# Binder mutations against a nucleoside 2-deoxyribosyltransferase

The target is nucleoside 2-deoxyribosyltransferase from Alphaproteobacteria.

Target sequence: MNSPTADGTAMAAARPLIYLAAPLFNPMERAFNLKLREALLPHADVYLPQLDGTLLVEALAKGIPYSIAAEHVFEADTSCIARCDALLIVLNGRTIDEGAAFELGVAWSLGKACVGYKDDARQLLAAGDNPMIARALKSVLENLGEAALWAQSLAVV

Starting binder sequence: SLLNLSPEERDKRRLNRRNKIKAGAQFRILGRMLAKKKRLQSQDPKMISDIKAAYAWYLENVAPLKDDAEFMAAKKAMIAFYNEVMS

A model of the two together, with the target as the first chain:
């Protein structure tokens, strides 16, 4: 039985799809992720798990068994990575978010363009010193203006 | 042009993608669960209960896509498969 596709990007569309891999565990992180998304939106569609994904707690509140809900979250997010044109990982914070790092690994293994975002001067050399992260990234963007230009560079004109 | 989408047009594209991602994920999960039950010829009450929950959630997730021919064809096939395996 053939599974229907999750989106219709099989055509050579002008708007690329960016998967935004980022920490989301506190209000400051979630607010920043939305701000970064807004900078990308003029040039690209953005999948941001906190906004566009399935929330595990909402599925559990509906009475969905944990194993089914957890598998759904994994299936939905990884299927979106498989269809994206690029992944942007937020590297801010004292450590890199483990979920975001996993998502980077998935995107890299699928040959996706992978780029970092870091404007947090407090964490000197952290992402640059970890070869599993650093070697997966084509570049590291340092502010929202650079992010907008990068997203623009992905668009087909 | 897709480069000049209004916020409303971008939201419509976002919601449609979200709906398709969710329905597709549940389609694949439910399909694997039904295939497993059929292969094992299982009557395990927990497996049956879990499949019923997954089926209900799939129907909920696919409902917004009633105008999408591909997803409606997939839904028809899934209902038939569910009925075959759960009968």

All structures and outcomes here are a model's predictions, and none comes from an experiment.

## R to L at position 28, E to V at position 70

Q: What happens when binder R28 becomes L and E70 becomes V?

A: Predicted binding is greatly reduced, and the model cannot place the mutant reliably. In the parent sequence, R28 in helix 1 forms a salt bridge with target E75 and a hydrogen bond with S3, while E70 in helix 3 rests against target P4. Leucine can make neither polar bond, which may explain the loss.

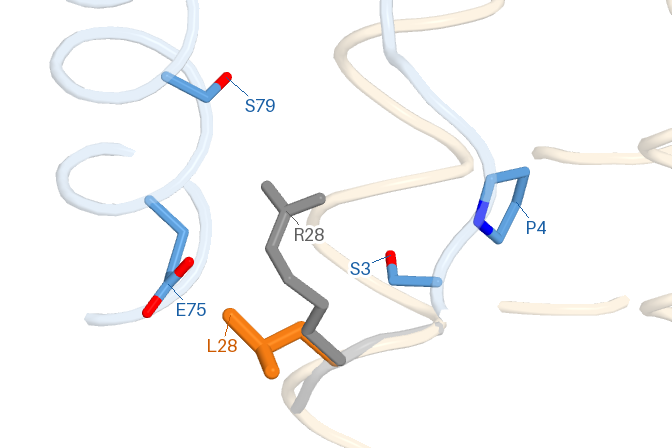
R to L at position 28, overlaid on the parent pose near target S3 and E75, with the old side chain gray, the new orange and target residues blue. Throughout, dashed lines are the polar contacts of just the one model drawn; some don't hold up in repeat predictions, and the text doesn't count them.

## A to T at position 25, R to Y at position 32

Q: How does helix 1 fare with T25 and Y32?

A: The pair is predicted to be very damaging, leaving the pose uncertain. Branched threonine may crowd the spot where binder A25 meets target E75 and A76. Tyrosine also lacks the charge that pairs R32 with target E71 and E75.

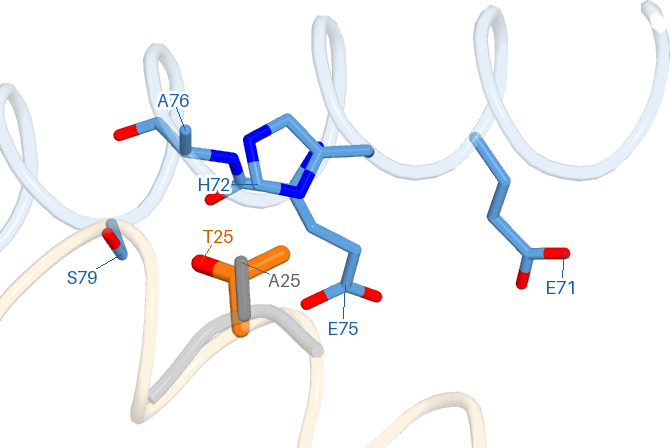
A to T at position 25, overlaid on the parent pose near target E75 and A76.

## K to I at position 20, E to D at position 60

Q: What follows from giving the binder I20 and D60?

A: Predicted binding is essentially unchanged, and the parent sequence is retained. Binder K20 lies against target A6, whereas I20 only grazes R83. In helix 2, the shorter D60 loses E60's salt bridge to target K62. Binder R28 gains a hydrogen bond to target S79, which may compensate.

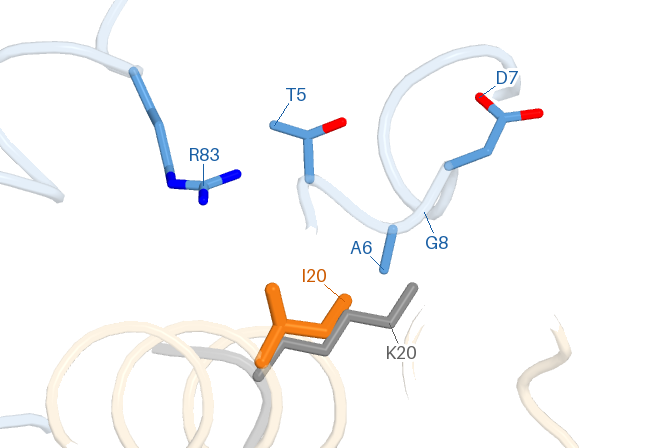
K to I at position 20, with target A6 and R83.

## L to F at position 2, R to F at position 10

Q: What does phenylalanine do at binder positions 2 and 10?

A: This mutant is far less likely to bind, by the model, and has no dependable pose. Binder L2, in the opening loop, lies against target R15, and R10 touches R15 and L41. Rigid rings may fit poorly here, even though they remove a like-charge pairing.

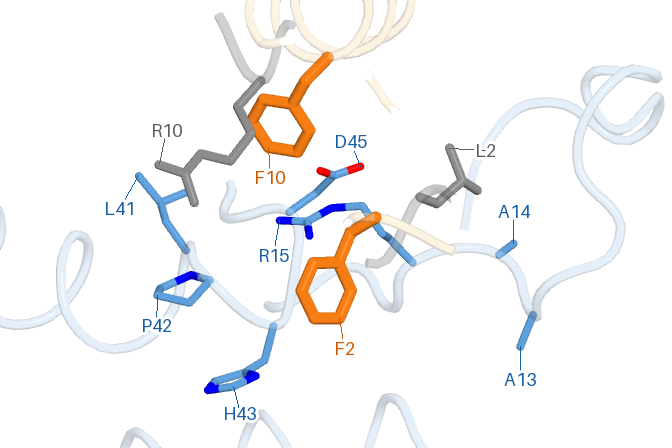
L to F at position 2 and R to F at position 10, with target R15 and L41.

## R to Y at position 18, A to G at position 53

Q: How does the binder respond to Y18 and G53?

A: The mutations are predicted to impair binding severely, and no clear pose emerges. Binder R18 hydrogen-bonds to the backbone of target D52, and A53 touches target P65. Tyrosine may not reproduce that bond, while glycine removes the contacting methyl group and could loosen helix 2.

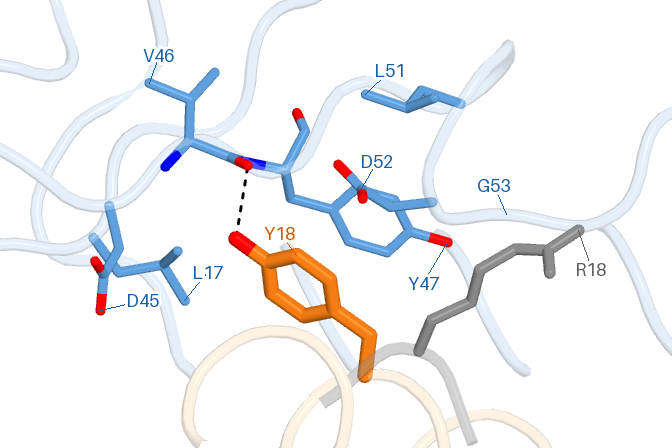
R to Y at position 18, with target D52 and G53.

## L to Y at position 5, D to L at position 50

Q: What comes of placing Y5 and L50 in the binder?

A: Predicted binding is sharply reduced. L50 keeps D50's contact with target I68 and adds P65, but Y5 only brushes target R15, against which L5 sits. The pose shifts, suggesting that a local hydrophobic gain need not improve the whole fit.

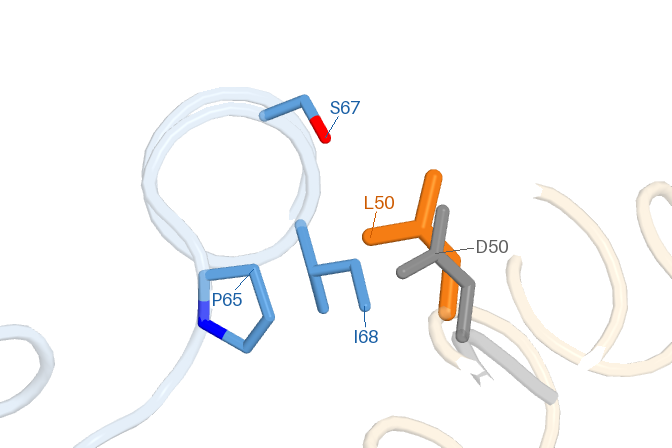
D to L at position 50, with target P65 and I68.

## L to R at position 5, F to Q at position 81

Q: What is the effect of polar R5 and Q81 in the binder?

A: They are predicted to impair binding. Binder L5 touches target R15 and F81 touches target M1, but neither replacement holds a stable contact. Like tyrosine, arginine may be a poor substitute for leucine's compact nonpolar surface.

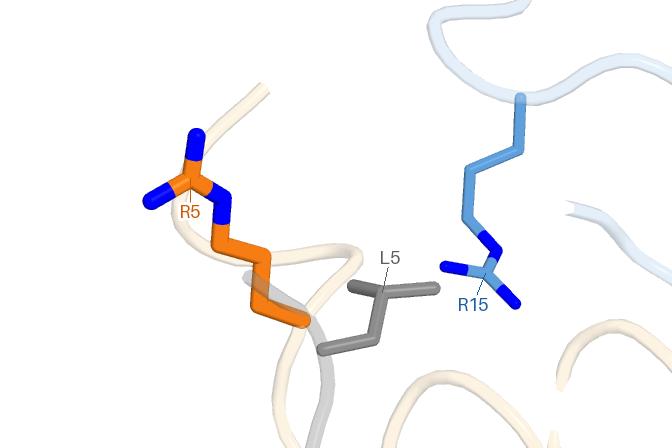
L to R at position 5, with target R15.

## K to R at position 20, A to V at position 77

Q: How do R20 and V77 affect the binder?

A: The model finds this mutant less likely to bind. R20 trades lysine's contact with target A6 for a place near R83, where repulsion is plausible, unlike with uncharged I20. V77 loses alanine's contact with target M1, and binder A53 and A54 lose theirs with P65 and I68.

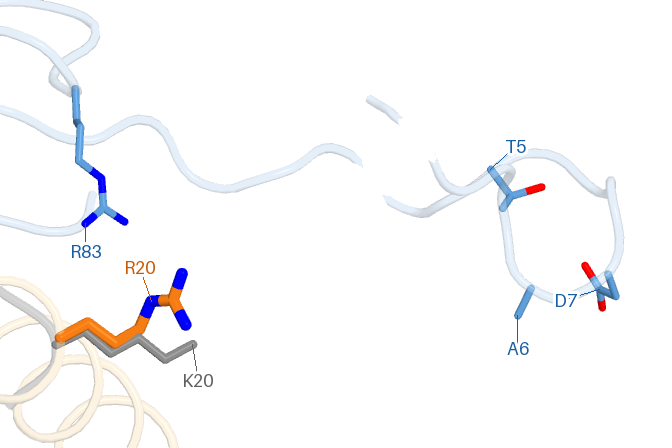
K to R at position 20, with target A6 and R83.

## L to Q at position 2, W to F at position 57

Q: What happens with Q2 and F57 in the binder?

A: The combination is predicted to be damaging. Q2 loses leucine's hold on target R15. Binder W57 spans target T54, A59, I64, I68, A69 and H72, whereas F57 gives up T54, I68 and A69 for E58 and K62. The smaller ring may fill this largely hydrophobic patch less well.

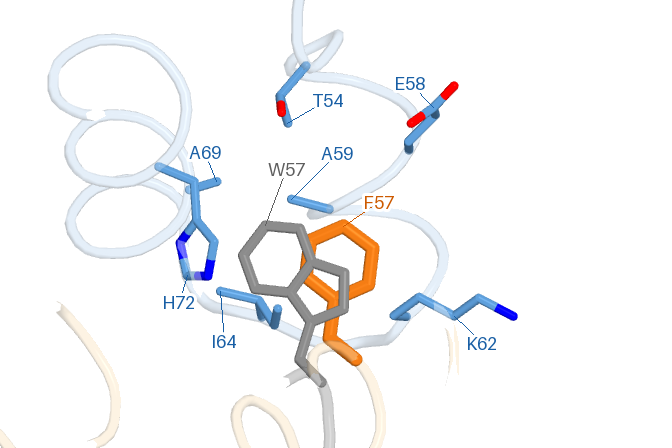
W to F at position 57, with target T54, A59, I64 and H72.

## I to T at position 21, A to K at position 77

Q: How does the binder fare with T21 and K77?

A: Predicted binding is improved, and this mutant becomes the parent sequence. T21 keeps isoleucine's contacts with target A76 and C80, loses A6 and Y47, and hydrogen-bonds to R83. K77, like V77, has no lasting target contact. The new bond may help, though neither mutation is tested alone.

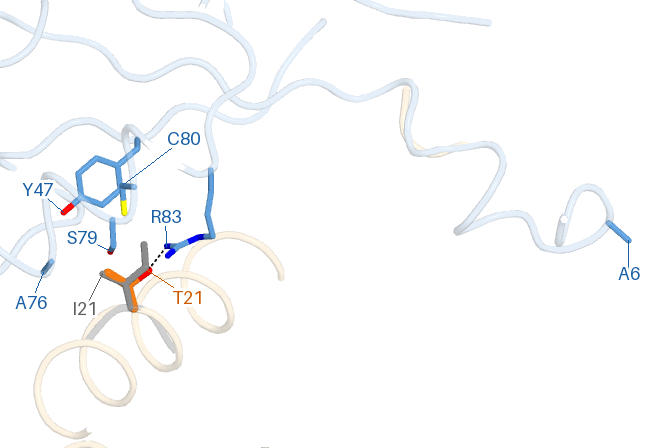
I to T at position 21, with target A76, C80 and R83.

## R to M at position 17, Q to M at position 26

Q: What does methionine do at binder positions 17 and 26?

A: The pair is predicted to be advantageous, and both mutations enter the parent sequence. M17 exchanges arginine's contact with target L17 and salt bridge to D45 for packing against Y47 and D52. M26 loses glutamine's hydrogen bond to target H72 but lies against H72 and I68. Flexible nonpolar packing may outweigh the lost bonds, helped by a new backbone hydrogen bond between binder K22 and target H72.

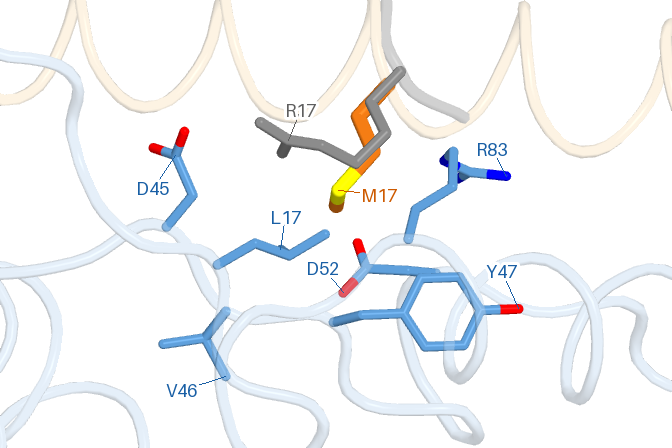
R to M at position 17, with target D45, Y47 and D52.

## L to V at position 2, R to L at position 32

Q: What follows when the binder takes V2 and L32?

A: Predicted binding is drastically reduced, with no trustworthy pose. Shorter valine may not match L2's fit against target R15. L32, like Y32, cannot form salt bridges with target E71 and E75, so charge probably matters here.

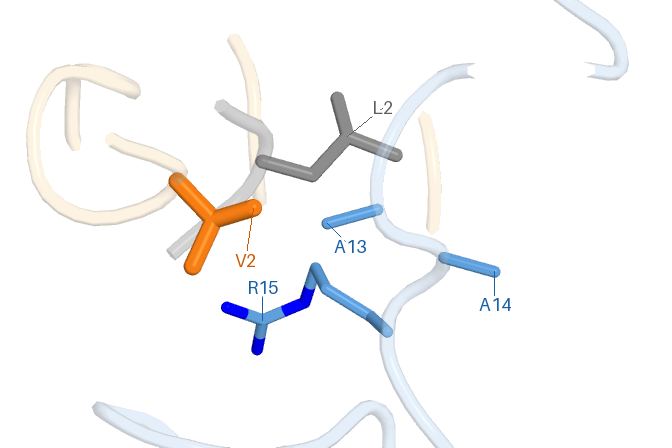
L to V at position 2, overlaid on the parent pose near target R15.

## R to Y at position 14, M to K at position 17

Q: How do Y14 and K17 affect the binder?

A: They are predicted to impair binding greatly. Y14 replaces arginine's salt bridge to target D52 with hydrogen bonds to D52 and the V46 backbone. K17 pairs with target D45 but loses methionine's packing on Y47 and D52. The pose moves and binder L5 and R10 lose packing contacts, perhaps outweighing the new bonds.

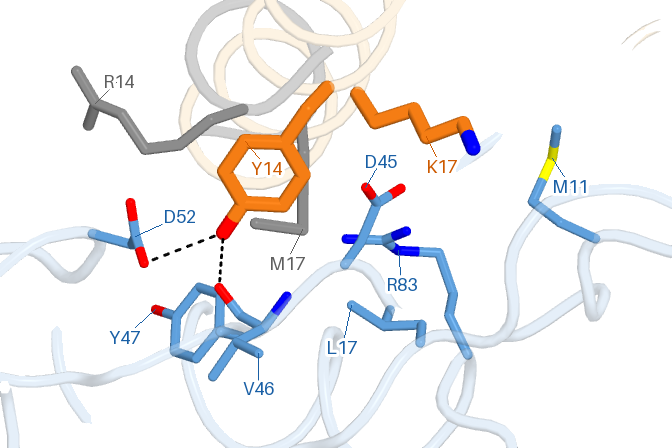
R to Y at position 14 and M to K at position 17, with target D45, Y47 and D52.

## R to P at position 13, K to S at position 22

Q: What happens when helix 1 carries P13 and S22?

A: The mutant is much less likely to bind, by the model. P13 still touches target D45 but loses arginine's salt bridge, and proline may distort the helix. S22 swaps lysine's packing against target H72 for an added hydrogen bond, apparently too little to compensate.

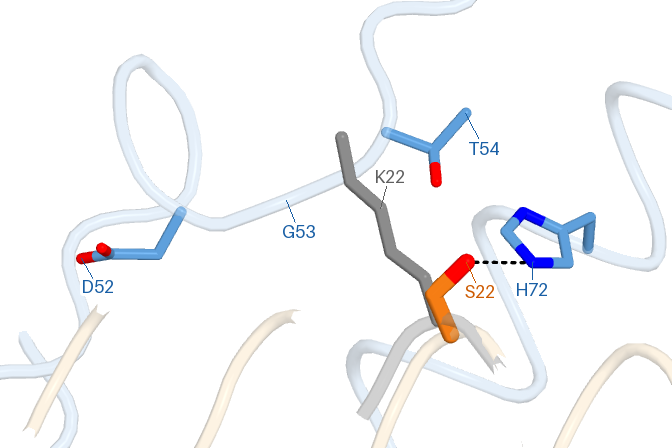
K to S at position 22, with target H72.

## T to I at position 21, I to V at position 29

Q: What results from I21 and V29 in the binder?

A: Predicted binding is reduced. I21 regains target Y47 and C80 but cannot hydrogen-bond to R83. The shorter V29 keeps target E71 and E75 but loses H72. Either loss could contribute.

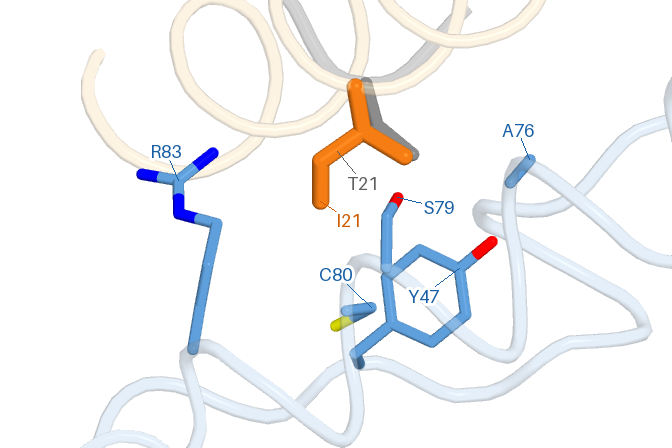
T to I at position 21, with target Y47, C80 and R83.

## The resulting design

The best design carries I to T at position 21, A to K at position 77, R to M at position 17 and Q to M at position 26. Its predicted binding is far better than the starting binder's, and the model is confident in its interface.

Final binder sequence: SLLNLSPEERDKRRLNMRNKTKAGAMFRILGRMLAKKKRLQSQDPKMISDIKAAYAWYLENVAPLKDDAEFMAAKKKMIAFYNEVMS

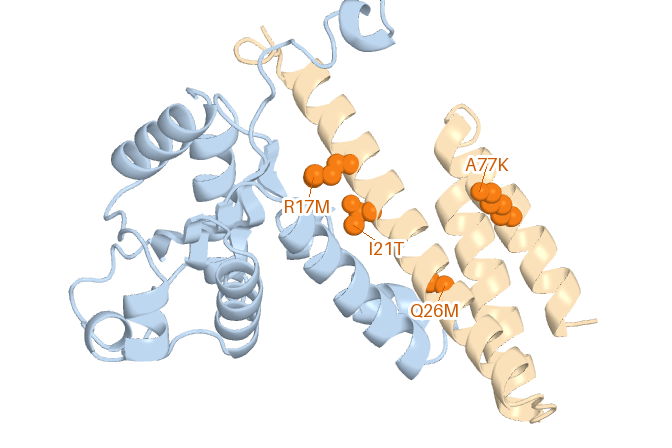
The final complex, with the target pale blue, the binder pale orange and side chains that differ from the start as orange spheres.

## What the predictions favor

Because the mutations come in pairs, preferences at single positions are inferences. Helix 1 carries most of the interface. The predictions favor arginine at binder positions 13, 14, 28 and 32, facing target D45, D52, E75 and E71, and at 18, against D52. They favor flexible nonpolar methionine at 17 and 26, against target Y47 and I68, and small polar threonine at 21, bonding to R83.

Around target H72 and E75, they favor keeping the binder's long K22, small A25 and hydrophobic I29. Binder W57 supplies a large ring for the patch around target I64 and I68, while L2 and L5 supply aliphatic surface against target R15.

The predictions disfavor proline or glycine in the contacting helices, aromatic replacements near target R15, arginine at binder position 20 beside target R83, and removing the charges that face target E71 and E75.